# Side-chain replacements in a minibinder against CmtR

The binder covers a surface of the HTH-type transcriptional regulator CmtR where helices lie beside strands and their connecting loop. Structures and outcomes here are all computed rather than measured, with each effect on binding assessed from a model of the complex.

Target sequence: MLTCETRETALARLGRALADPTRCRILVALLDGPGYPARLAEQLELTRSNVSNHLSCLRGCGLVVATYQGRQVRYELADAHLRRALGELLDVVLAVEPAVECVDE

Starting binder, 78 residues: SSKENLNKAIDKAIKYLGDNSKFFEGIKGEAKKLSKEEKAEIAKVIGVDNPDEFDDDPDDLQEILRVLAFKRLRERNQ

The helical side of the site includes target R48, S52, S56 and R59, while the strands and loop supply Y68, R71, V73 and Y75. The binder meets them mainly with helix 5. Each mutant is compared with the baseline, the best design up to that point.

## F70E

F70E is predicted to be advantageous. In helix 5, the binder's phenylalanine rests against target R59 and G60. Glutamate instead forms a salt bridge with R59 and a hydrogen bond to target S56, and binder E63 also gains a bridge to R59. An acid probably complements this basic, polar patch better than a ring does. F70E enters the baseline.

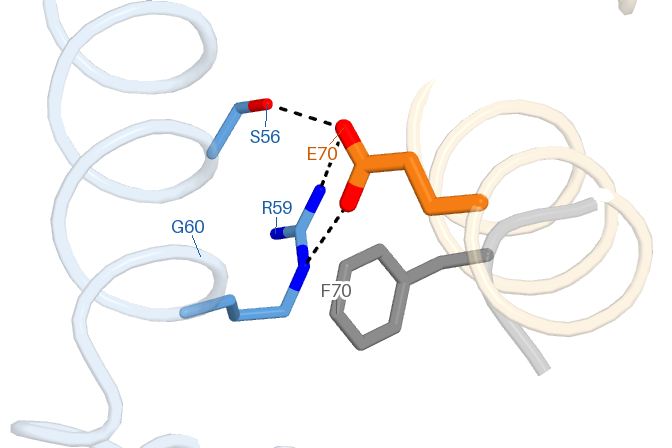
F70E beside target S56, R59 and G60, with the old side chain gray, the new one orange and target residues blue. Each close-up shows one of several predicted models, with close polar atoms joined by dashes; a bond that most other predictions lack is treated as absent in the text.

## D57L

Predicted affinity decreases sharply with D57L. The binder's loop aspartate pairs with target R48, whereas the leucine mutant cannot be placed reliably on the target. Lost charge pairing or an altered loop could be responsible, and D57 stays.

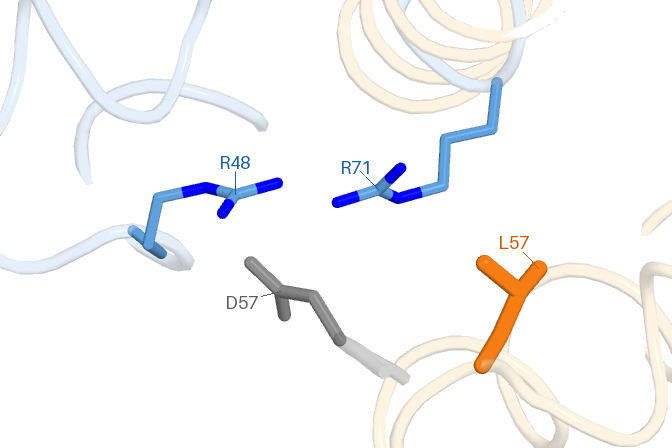
D57L laid onto the earlier design's pose, near target R48 and R71.

## F23Q+F24Y

F23Q+F24Y is expected to help greatly. In helix 2, binder F23 only grazes target N53, but glutamine hydrogen-bonds to target S56. Binder Y24 keeps the phenylalanine's contact with target S49 and extends to S52, which also gains a hydrogen bond from binder Q62. More polar side chains plausibly suit this serine-rich face, though neither replacement can be credited alone. Both are carried forward.

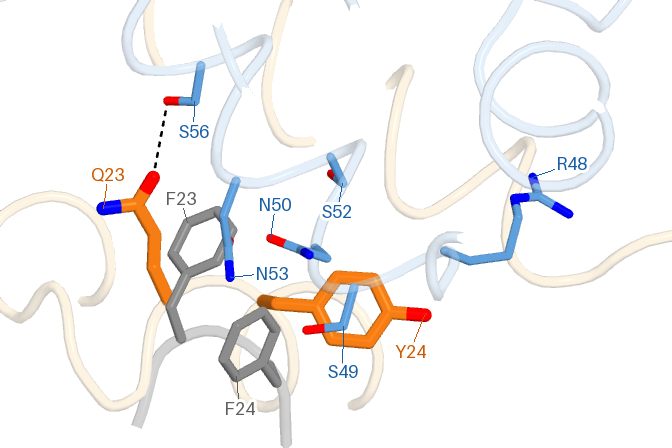
F23Q+F24Y with target R48, S49, N50, S52, N53 and S56.

## I46V+E70Q

The predicted effect of I46V+E70Q is negative. Valine in binder helix 3 touches target Y68 just as isoleucine does. Binder Q70 hydrogen-bonds to target S56 and R59, but the salt bridges to R59 from binder positions 70 and 63 disappear. The missing charge is a likely cause, although valine may contribute. Neither replacement is kept.

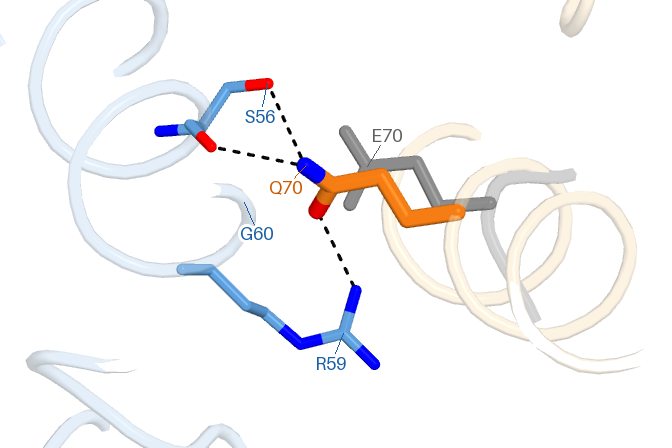
E70Q with target S56, R59 and G60.

## E63L

E63L is predicted to be severely damaging. From helix 5, binder E63 lies against target P37, V73 and Y75, hydrogen-bonds to S52 and Y75, and pairs with R59. The leucine mutant yields no trustworthy model of the complex, which suggests that nonpolar bulk cannot substitute for this polar network. The baseline retains E63.

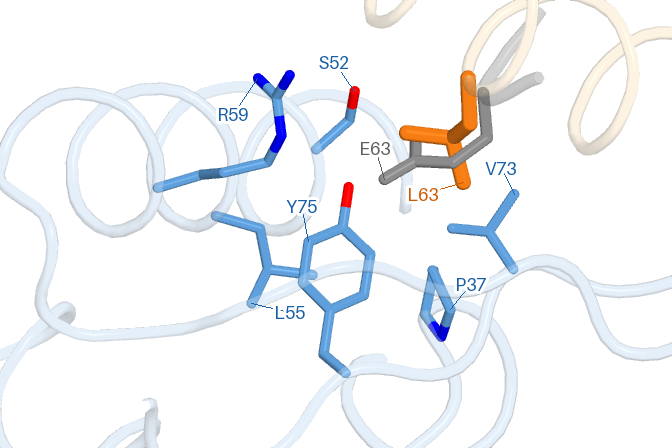
E63L among target P37, S52, L55, R59, V73 and Y75.

## I46Q

I46Q is expected to hurt. Glutamine preserves the contact with target Y68 and adds hydrogen bonding to the backbone of target G70, while binder D56 gains a salt bridge to target R71. Binder R66 loses its contact with target S56. These changes do not readily explain the decline, and isoleucine remains.

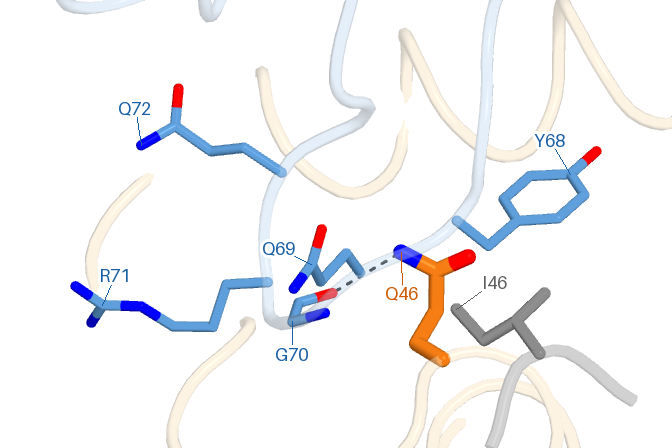
I46Q beside the target segment from Y68 to Q72.

## I46E

With I46E, predicted affinity decreases steeply. Glutamate still lies against target Y68, so the contacts offer no explanation. One possibility is that this position prefers a hydrophobic group, with a charge costing more than glutamine's neutral amide. The baseline is unchanged.

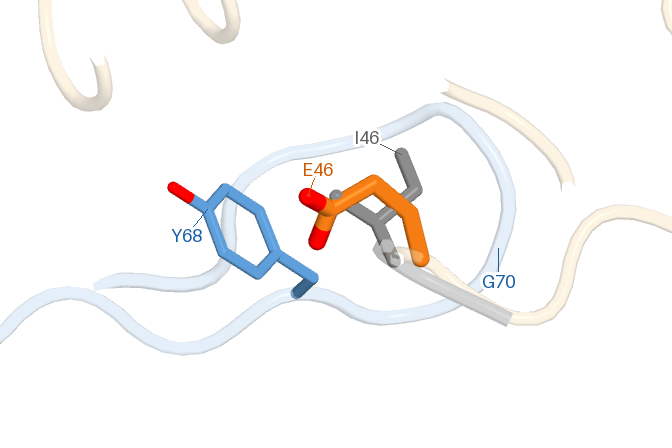
I46E with target Y68 and G70.

## E70Y

E70Y is predicted to be deleterious. Tyrosine hydrogen-bonds to target S56 and lies across S56, R59 and G60, but R59 loses its salt bridges to binder positions 70 and 63. As in the glutamine mutant, neutral contacts appear not to make up for the charge. E70 is retained.

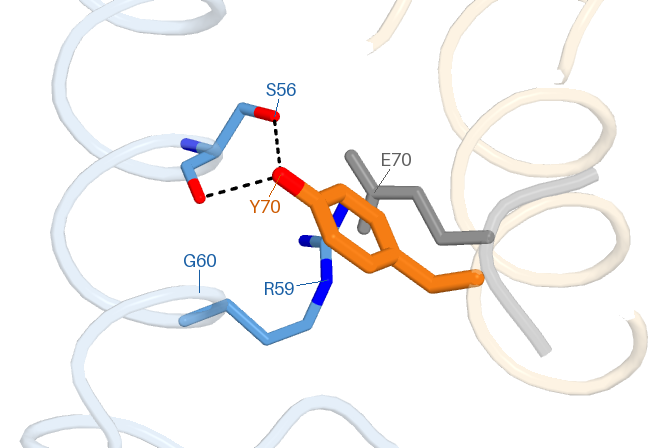
E70Y next to target S56, R59 and G60.

## V67A

V67A has a strongly negative predicted effect. The valine in binder helix 5 sits against target R59, A66 and Y68, whereas alanine reaches only Y68. The bridge from binder D57 to target R48 also goes. The smaller side chain probably leaves a gap against the target's strands, and valine stays.

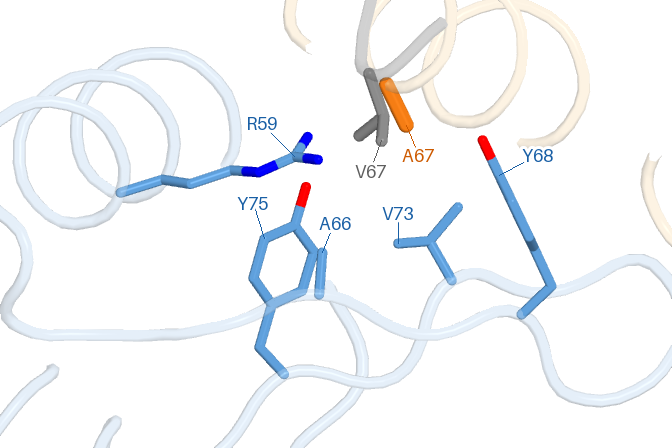
V67A facing target R59, A66, Y68, V73 and Y75.

## K71D

Predicted affinity increases with K71D. The lysine in binder helix 5 has no consistent partner, while aspartate joins binder E70 in pairing with target R59. Binder E63 gives up its own bridge to R59, and binder R66 gains a hydrogen bond to target Y75. Exchanging a positive charge for a negative one near the arginine likely accounts for the gain. K71D joins the baseline.

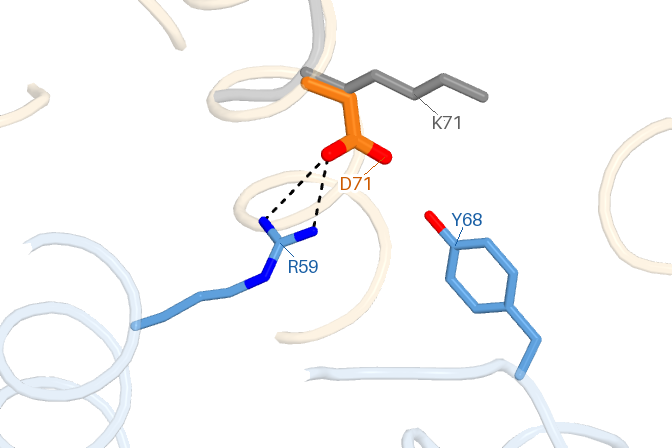
K71D with target R59 and Y68.

## D57E+R66Y

D57E+R66Y is expected to hurt badly. Binder E57 loses the aspartate's bridge to target R48 and merely brushes target R71. In helix 5, binder R66 hydrogen-bonds to target Y75 and to both the side chain and backbone of S52, whereas tyrosine bonds to target N53 instead. Either loss could matter, and the pair is set aside.

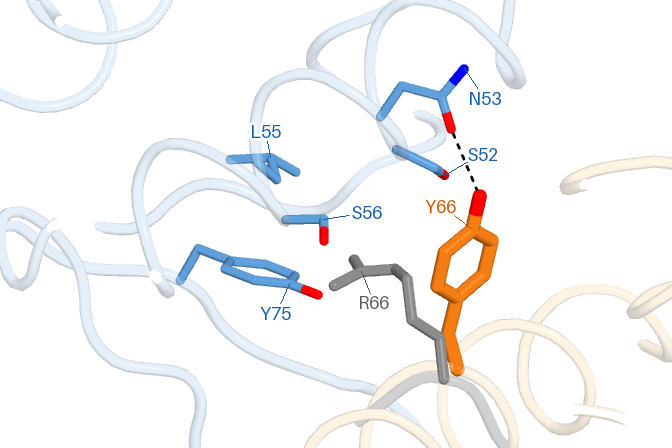
R66Y with target S52, N53, L55, S56 and Y75.

## D60E

D60E is predicted to be neutral. The aspartate in binder helix 5 bridges target R48 and R71, while glutamate pairs only with R48. Binder D57 also loses its bridge to R48, so that bridge alone is unlikely to explain the D57L result. With no clear gain, D60 stays.

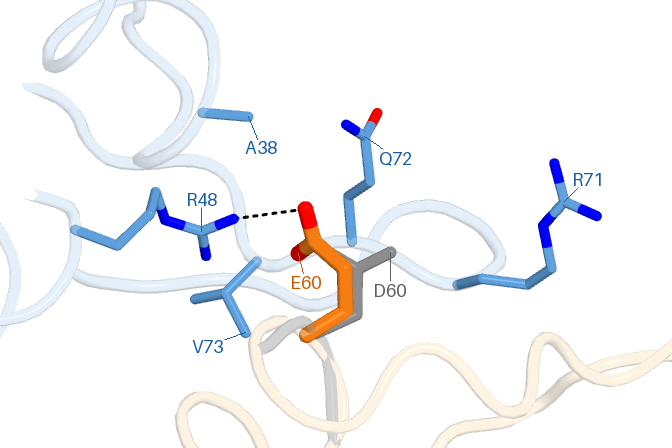
D60E among target A38, R48, R71, Q72 and V73.

## L68V

L68V is predicted to be tolerated, with essentially no change. Both side chains in binder helix 5 make only marginal contact with target Y68, consistent with a peripheral role. The baseline keeps leucine.

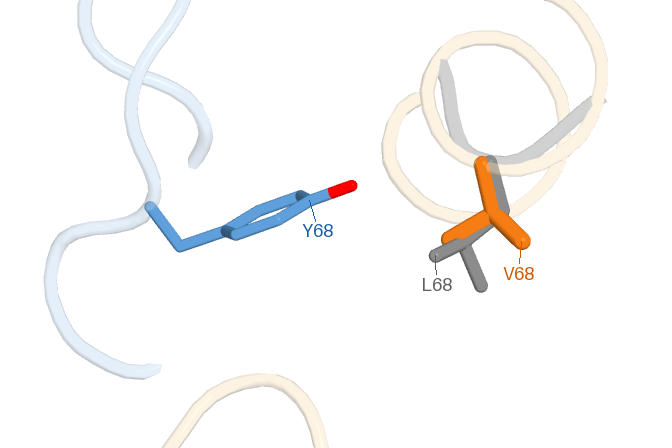
Binder replacement L68V beside target Y68.

## R66N+V67E

R66N+V67E brings a large decrease in predicted affinity. Binder N66 loses the arginine's hydrogen bonds to target S52 and Y75 and scarcely reaches S56. Binder E67 bonds to target Y75 and pairs with R59, but valine's contact with target A66 is lost, as is the bridge from binder E70 to R59. The new acid may simply displace an existing partner, though the two effects cannot be separated. Neither is adopted.

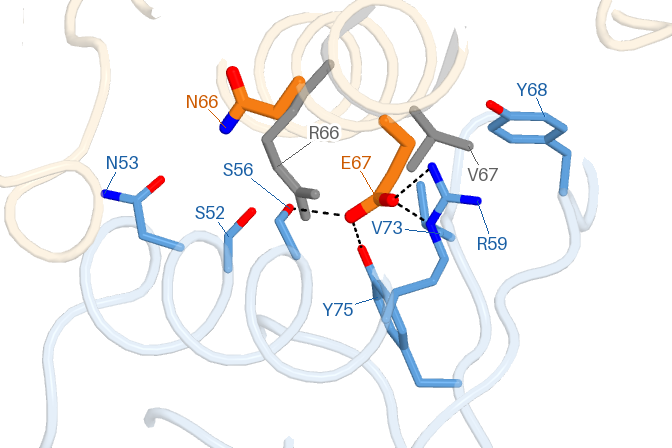
R66N+V67E with target residues including S52, S56, R59, Y68 and Y75.

## R66D+E70R

R66D+E70R is predicted to be highly deleterious. Both new side chains hydrogen-bond to target S56, but binder position 66 loses its bonds to target S52 and Y75, and position 70 its bridge to target R59. Binder Q23 also lets go of S56. Repulsion between the new arginine and R59 may add to these losses. Both reversals are dropped.

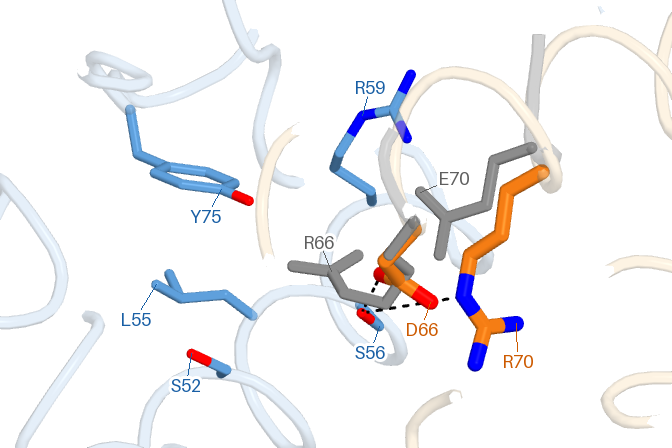
R66D+E70R with target S52, L55, S56, R59 and Y75.

## E70T

The predicted effect of E70T is negative. Threonine hardly reaches target R59 and lacks the glutamate's hydrogen bond to target S56. It seems to offer neither the length nor the charge for this patch, so E70 remains.

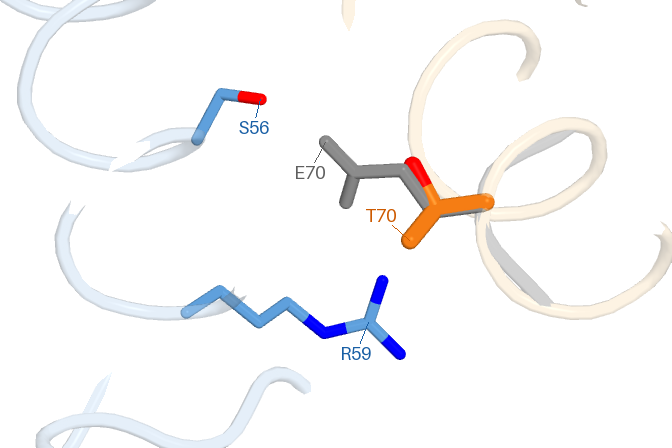
E70T near target S56 and R59.

## Q23T

Q23T is predicted to be damaging. The binder's hydrogen bond from this position to target S56 gives way to a glancing contact with target N53. Threonine is polar but probably too short to span the gap, and glutamine is kept.

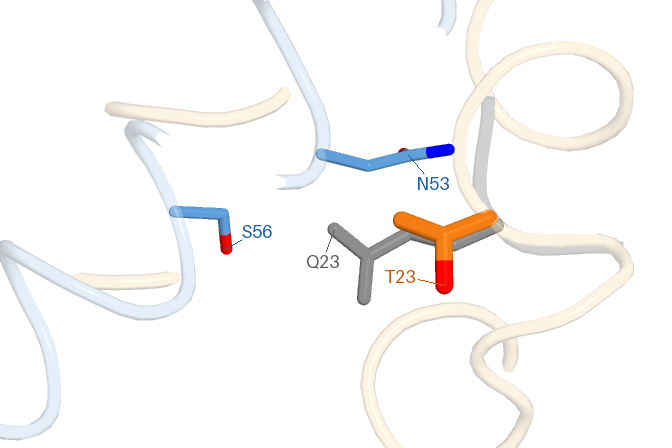
Q23T near target N53 and S56.

## F23Q+F24Y+F70E+K71D

The best design overall carries F23Q+F24Y+F70E+K71D. Its predicted binding is far better than that of the starting design, and its interface is modelled with confidence.

Final sequence: SSKENLNKAIDKAIKYLGDNSKQYEGIKGEAKKLSKEEKAEIAKVIGVDNPDEFDDDPDDLQEILRVLAEDRLRERNQ

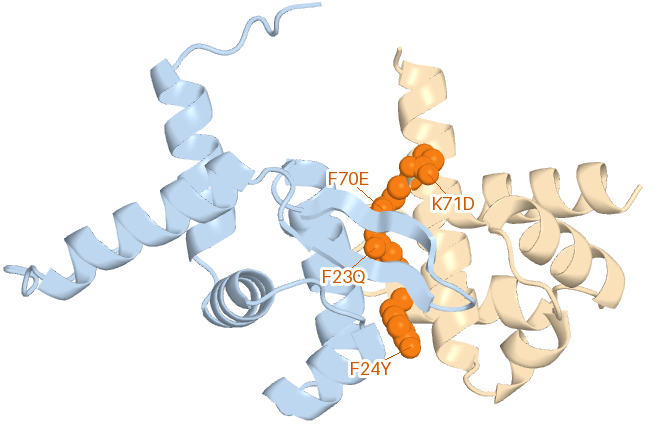
The whole final complex, with the target pale blue, the binder pale orange and the side chains that differ from the start as orange spheres.

## What CmtR wants from a binder

The predictions favor acids facing the target's arginines: binder E70 and D71 at target R59, and binder D57 and D60 at target R48, with D60 also reaching target R71. In the center, they favor long hydrogen-bonding side chains, with binder E63 and R66 engaging target S52 and Y75, and binder Q23 reaching target S56 alongside the packing of binder Y24. Against the strand surface around target Y68, they favor hydrophobic binder I46 and V67.

The models leave room for glutamate at binder position 60 and valine at 68. They disfavor leucine at 57 or 63, glutamine or glutamate at 46, shorter side chains at 23 or 67, and loss of the acid at 70. Every mutant lacking binder R66 also fares much worse in prediction, although each carries a second replacement, so the case for that arginine is less direct.